A phenylalanine follows a proline on one loop of our target, large ribosomal subunit protein bL25 from Neisseria meningitidis serogroup C / serotype 2a, making a greasy spot among polar neighbours. Every structure here, and every effect on binding, is computed rather than measured.

The target sequence: MTYEIQASVREAQGTGASRRLRREGQIPGILYGEGQEPVAIAVDHKTVFYALEKESFHTALIKLSLNGETKDVIVRDFQMHPFRREVQHIDFQAVKADQPVRIRVPLHIVNAENSQAVKLQGGRVSLLNTSVEVVALPANIPAFLDLDCAEVVAGDILHLSDIKLPEGVESVSLKRNENLAVATVTGKKR

The starting minibinder, 84 residues long: GSEDDLPVLFGFRAGGREYLVYVGPPKSEDEREFRRLFREFRRLLERRDERAEDVFDQMEDLARRNPALRGMWQSMQFYILYSQ

Folding the sequences together gives this model.
Amino acid sequence: MTYEIQASVREAQGTGASRRLRREGQIPGILYGEGQEPVAIAVDHKTVFYALEKESFHTALIKLSLNGETKDVIVRDFQMHPFRREVQHIDFQAVKADQPVRIRVPLHIVNAENSQAVKLQGGRVSLLNTSVEVVALPANIPAFLDLDCAEVVAGDILHLSDIKLPEGVESVSLKRNENLAVATVTGKKR
Amino acid sequence: GSEDDLPVLFGFRAGGREYLVYVGPPKSEDEREFRRLFREFRRLLERRDERAEDVFDQMEDLARRNPALRGMWQSMQFYILYSQ
């Protein structure tokens, strides 16, 4: 899926300026780039809201159009309104094909239905985090990571080292020797 | 291990998957306060109390000041996006 976002440079900043922007159907954001000053931007709310709802948007290389130029970017951050269905702001990071980026990738449970925990122990597997932070070149960013749960039993705790990372993808935490827990397995052990 | 006993702060379902934010013993006063504010935020949100916005802003301020909270703050945005 290819994502294209139109952006404009904004001059005015602050709470009042941001509120006026949102009334016009746009949201504020920042474009960060390696070695350059951040650029204050505005983007269409409806476009960004529907894109954010898609899991693939959060790991996608996005074509951001700004000042007649198109840049390859990734979503760096976003913020929701706490109780209205609206995006408060979204930030992007410009990327270059030959420079690794740090990004959070969704984690998916697979093969749990084949496990002793699910088949025999009335259990299920629950993720402890929505995503895993990795470093990869833009072309190597996976859309998601699989956590293979075919062999789990009730009471198991799964860790980062249990994730099969694609070639060119490294876990930030594992590189620091922090083998964090990523899933728990429930069920009856009797 | 003690890390294996960590409580869940919040969770949600998206795309048929269950997501949980796993927390350990608080490693700082900022982390302890962030958790307290989240529980307050959740209670206010469930009651549709607009004071939830003030609590949300306090959580944002903490996450801005303490990089260790940035991941949890980001996960909250997904929690809100995928929750009613």

The binder's helices face that loop, at the target's Pro82 and Phe83, and the patch around its Met80. The binder's second strand runs beside the target's Arg124 to Thr130. Each candidate is made from, and compared with, the best design so far, called the reference.

Leu45→Ala, in the binder's first helix, is expected to give a stronger binder. Leucine rests against the target's Phe83, whereas alanine only grazes that ring and Pro82. A smaller side chain may let the binder settle differently: far away, its Tyr22 gains a backbone hydrogen bond with the target's Leu127. This candidate becomes the reference.

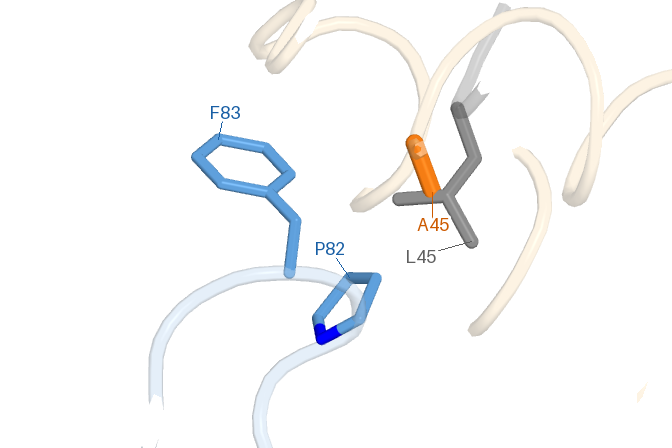
Leu45→Ala, with the old side chain in gray, the new one in orange and the target's Pro82 and Phe83 in blue. Throughout, dashed lines are the polar contacts of just the one model drawn; the text follows the consensus of the predictions, so the two can differ.

Leu20→Ile and Val21→Glu, in the second strand, together make binding less likely, by the model. Position 20 trades contact with the target's Arg124 and a backbone hydrogen bond with Leu127 for contact with Leu128. Position 21 stays marginal. Disturbed strand pairing is a plausible cause, though neither substitution is tested alone.

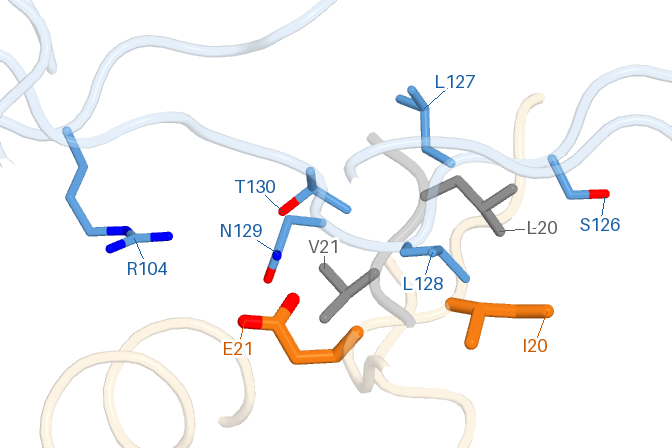
Leu20→Ile and Val21→Glu beside the target's Ser126 to Thr130, with the old binder laid onto the new pose.

With Phe12→Asp in the first strand, the candidate is expected to be a weaker binder. The ring lies against the target's Thr130, while aspartate finds no lasting partner. The pose shifts, and the binder's Arg17 loses its hydrogen bonds to the target's His108 and Ile109. The hydrophobic ring probably helps seat this side of the binder.

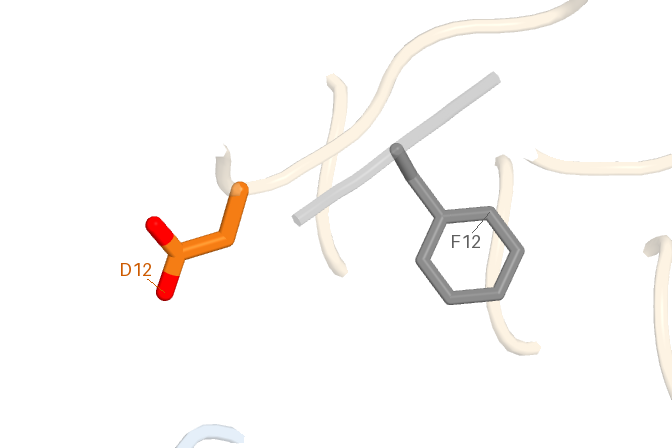
Phe12→Asp, with the old binder laid onto the new pose and no target residue close enough to draw.

Arg48→Leu, in the loop after the first helix, leaves the design less likely to bind, by the model. Both side chains lean on the target's Phe83, but only arginine also hydrogen-bonds to its backbone. Hydrophobic contact alone seems a poor replacement for that combination.

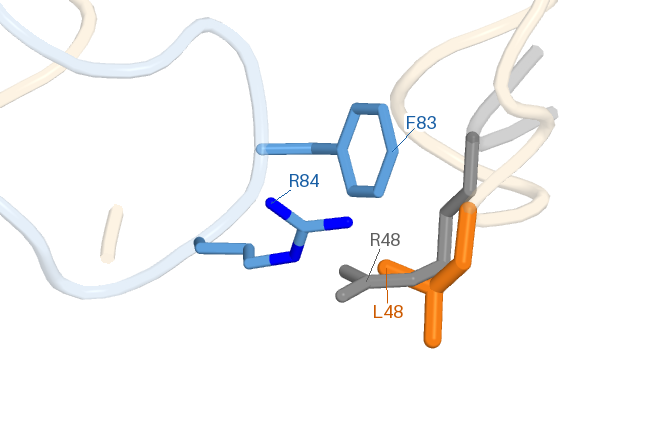
Arg48→Leu next to the target's Phe83 and Arg84.

Tyr82→His, in the third helix, is expected to bind about as well as the reference, which stays in place. Histidine keeps contact with the target's Glu53 but lacks tyrosine's hydrogen bonds to the backbone there and at Leu52. Those bonds appear to add little, perhaps because water can replace them.

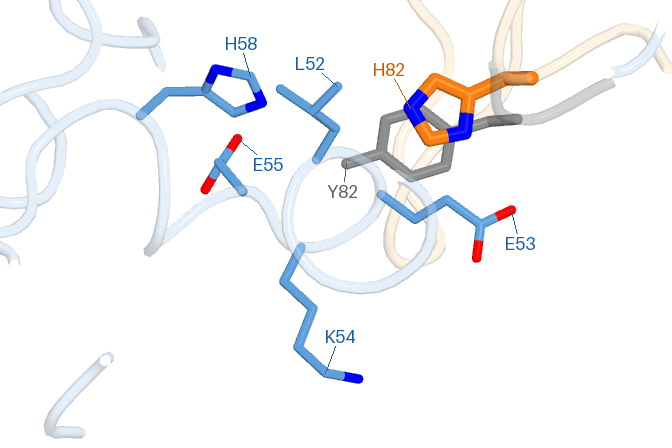
Tyr82→His with the target's Leu52 to Glu55 and His58.

Tyr19→Glu, in the second strand, makes the candidate far less likely to bind, by the model. Tyrosine hydrogen-bonds to the target's Glu55 and His108 and nestles against His108 and Thr130. Glutamate merely brushes the target's Leu127, and the binder's Arg17 loses its hold too. Removing the ring while bringing negative charge toward Glu55 may explain the damage.

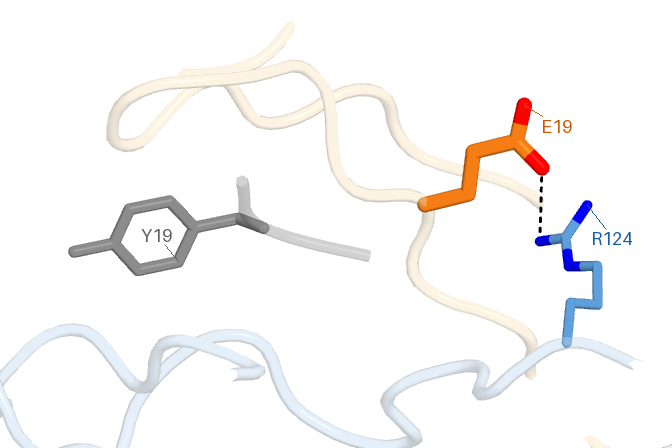
Tyr19→Glu and the target's Arg124, with the old binder laid onto the new pose.

Ser75→Glu, in the third helix, leaves predicted binding essentially unchanged and is not carried forward. Like serine, glutamate touches the target's Thr130 and hydrogen-bonds to both its side chain and its backbone. The position apparently accepts a longer, charged residue that does the same job.

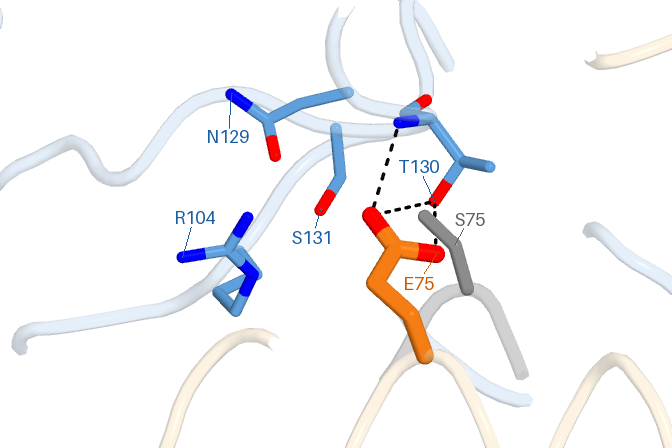
Ser75→Glu among the target's Arg104, Asn129, Thr130 and Ser131.

A weaker binder is expected from Leu81→Phe, further along that helix. Leucine fits among the target's Phe49, Leu52, Glu53, Phe78 and Met80. The new ring keeps these neighbours except Phe78, and the binder's Leu20 loses its backbone bond with the target's Leu127. This largely hydrophobic patch may suit a compact branched side chain better than a broad, flat one.

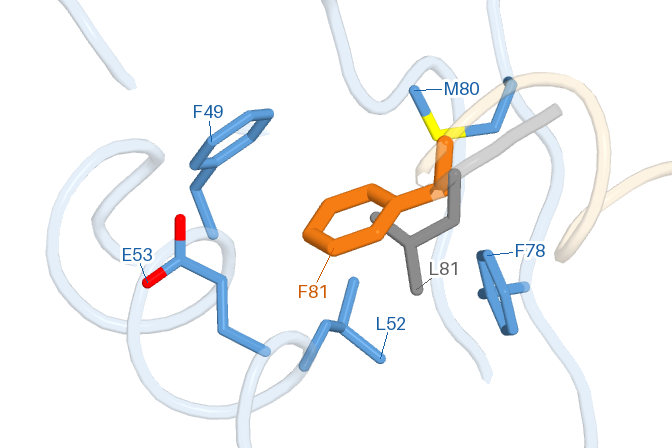
Leu81→Phe with the target's Phe49, Leu52, Glu53, Phe78 and Met80.

Pairing Tyr19→Arg in the second strand with Arg70→Glu in the third helix gives a candidate less likely to bind, by the model. Arg19 forms a salt bridge with the target's Glu55 and still hydrogen-bonds to His108, but the ring's close fit against His108 and Thr130 is gone. Position 70 has no stable partner in either design. Lost aromatic contact is the natural suspect, though the charge reversal could also matter.

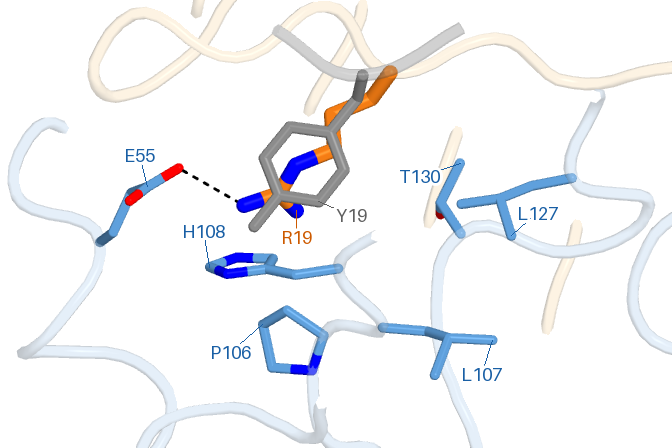
Tyr19→Arg near the target's Glu55, His108 and Thr130.

The binder's Phe78→Tyr, in the third helix, is expected to weaken binding. Either ring sits against the target's His58 and Phe78, and the added hydroxyl hydrogen-bonds to His58. Nearby, however, the binder's Gln74 and Ser75 lose hydrogen bonds to the target's Ser131 and Thr130 backbone. Accommodating the hydroxyl may cost more than its bond returns.

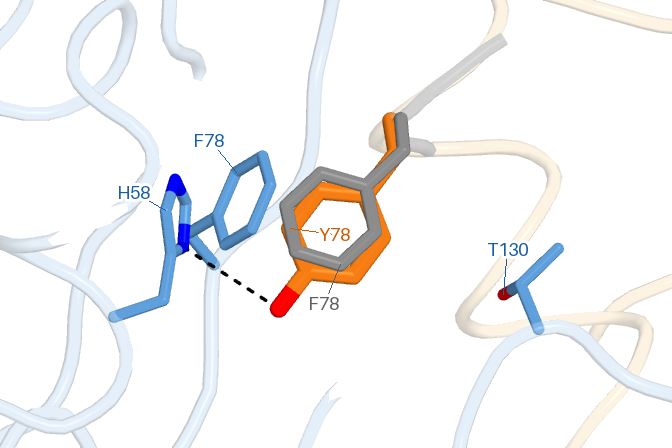
Phe78→Tyr facing the target's His58, Phe78 and Thr130.

Tyr22→Asn in the second strand and Phe56→Asn in the second helix make the design more likely to bind, by the model. Asn22 gives up tyrosine's contacts with the target's Ser126 and Leu127. Asn56 leaves the target's Pro82 to lie against Gln79 and hydrogen-bond to the Met80 backbone, while the binder's Asp57 gains a bond to Gln79. An amide plausibly suits that strand edge, but the credit cannot be divided. Both substitutions join the reference.

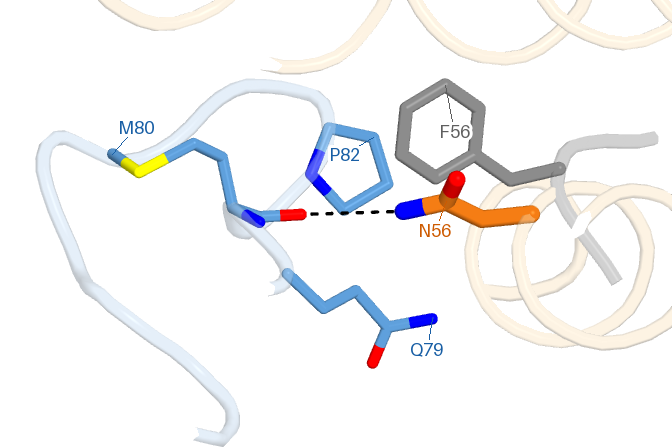
Phe56→Asn beside the target's Gln79, Met80 and Pro82.

Gln77→Phe, in the third helix, yields what is expected to be a weaker binder. Glutamine lies along the target's Phe78 and Gln79 and hydrogen-bonds to the Met80 backbone. Phenylalanine covers the same stretch without that bond, possibly leaving a polar group unsatisfied. The binder's Glu53 also loses its salt bridge with the target's Arg84.

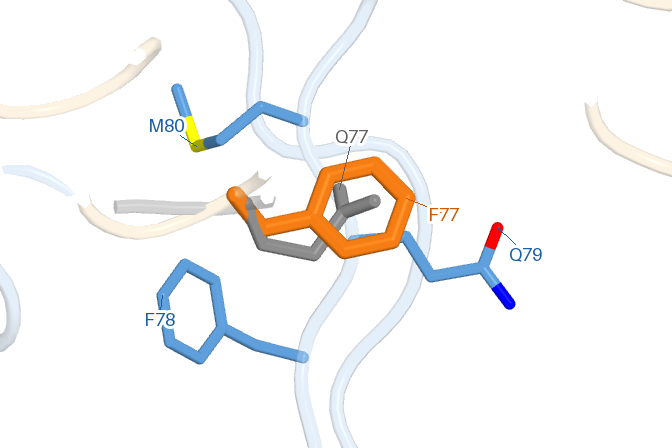
Gln77→Phe along the target's Phe78, Gln79 and Met80.

By the model, Val23→Trp, in the loop after the second strand, makes binding more likely. Valine has no consistent contact, whereas tryptophan hydrogen-bonds to the backbone of the target's Leu128. The binder's Arg17 and Tyr19 also recover hydrogen bonds to the target's Ile109, Glu55 and His108, suggesting a better seated strand. Trp23 is carried forward.

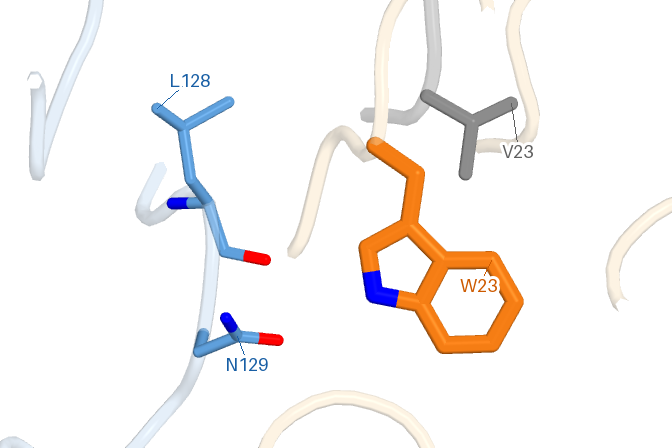
Val23→Trp next to the target's Leu128 and Asn129.

Met72→Tyr in the third helix, combined with Gln84→Arg at the binder's tail, is about as likely to bind as the reference, by the model. Tyr72 keeps a hydrogen bond from its backbone to the target's Asn129 and adds contact there. The new arginine loses glutamine's hydrogen bonds with the target's His81, Arg84 and Arg85. The effects may cancel or both be small, and neither substitution is kept.

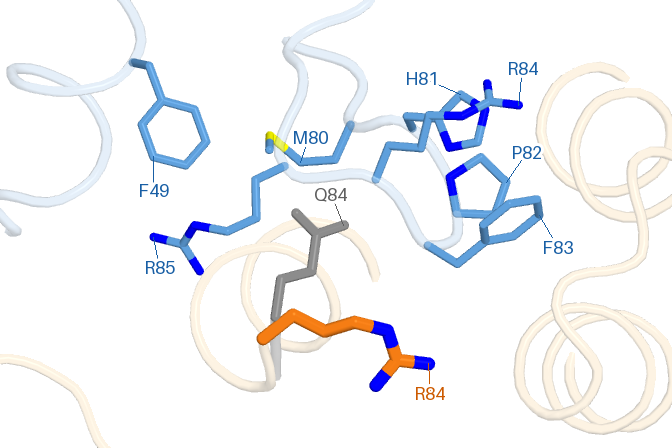
Gln84→Arg by the target's Phe49 and Met80 to Arg85.

Phe78→Ser, in the binder's third helix, brings no real change in expected binding and is set aside. Serine loses the target's His58 and only skims its Phe78, but the binder's Leu81 now reaches that ring, perhaps compensating. Since tyrosine fares worse here, the position seems to tolerate removing the ring better than extending it.

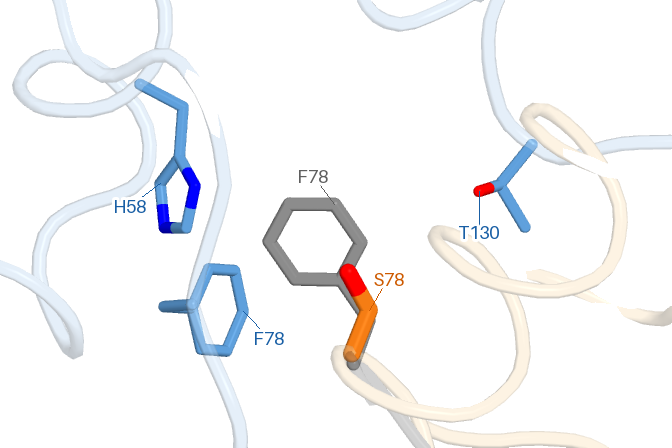
Phe78→Ser opposite the target's His58, Phe78 and Thr130.

With Phe41→Leu and Glu60→Phe, in the first and second helices, the candidate is expected to be neither stronger nor weaker. Leucine preserves contact with the target's Pro82. Replacing Glu60 removes a hydrogen bond to the target's His89, but also a negative charge close to its Asp77, which may be an even trade. The reference stands.

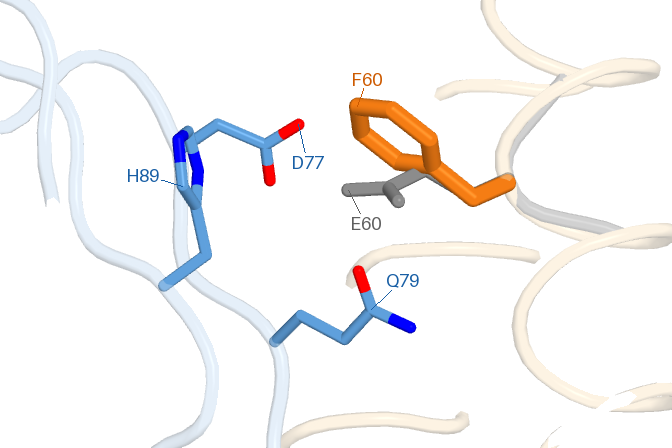
Glu60→Phe near the target's Asp77, Gln79 and His89.

Glu50→Asp, in the second helix, leaves the design about equally likely to bind, by the model, and is not adopted. The shorter acid still forms a salt bridge with the target's Arg84, so either length appears to serve.

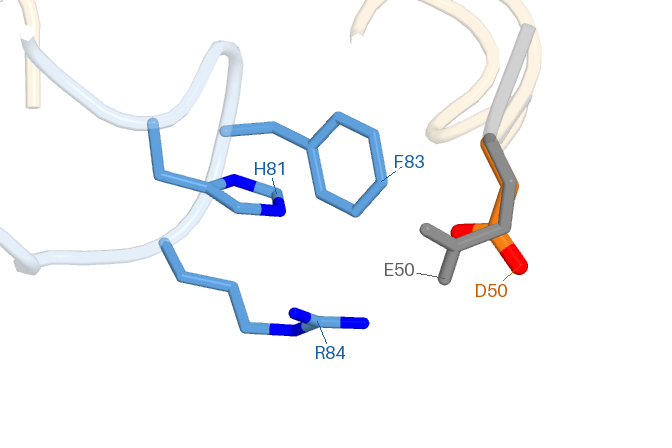
Glu50→Asp with the target's His81, Phe83 and Arg84.

Arg17→Glu and Trp23→Ala, at opposite ends of the second strand, are expected to produce a much weaker binder. Glu17 still touches the target's His108 but loses the hydrogen bond to the Ile109 backbone, and Ala23 loses the one to the target's Leu128. Loosening both ends may explain the large drop, although each substitution's share is unknown.

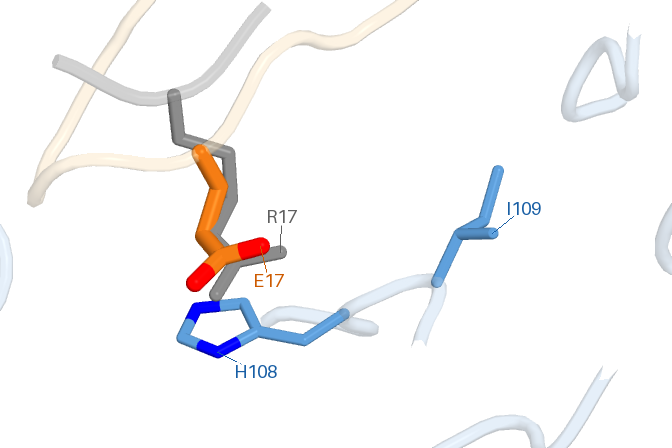
Arg17→Glu beside the target's His108 and Ile109.

The best design overall carries Leu45→Ala, Tyr22→Asn, Phe56→Asn and Val23→Trp. It is expected to be a far stronger binder than the start, and its interface is predicted with confidence.

Its sequence: GSEDDLPVLFGFRAGGREYLVNWGPPKSEDEREFRRLFREFRRLAERRDERAEDVNDQMEDLARRNPALRGMWQSMQFYILYSQ

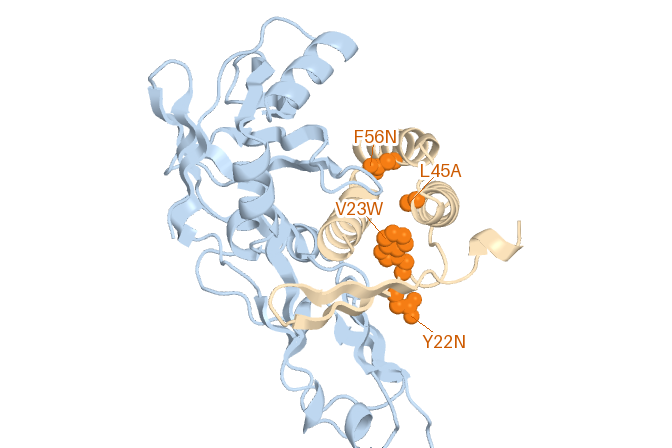
The whole final complex, with the target in pale blue, the binder in pale orange and side chains that differ from the start as orange spheres.

The predictions favor a binder that hydrogen-bonds to this target's backbone and supports those bonds with well-fitted hydrophobic groups. On the binder's strand side, that means aromatic Phe12 against the target's Thr130, Tyr19 offering both ring and hydroxyl, and Leu20 pairing with the target's Leu127. Arg17 and Trp23 flank them, bonding to the target's backbone at Ile109 and Leu128.

On the helical side, they favor a small residue at 45, Arg48 at the target's Phe83, and Leu81 in the hydrophobic patch. The amide of Gln77 suits the target's Met80 backbone, as Asn56 may, though it is only tested alongside Asn22. Binder positions 50, 75 and 82 tolerate the polar alternatives tried. What they disfavor is an acid at 12 or 19, a bulkier side chain at 78 or 81, and a purely hydrophobic one at 48 or 77, where the target's backbone offers a hydrogen bond.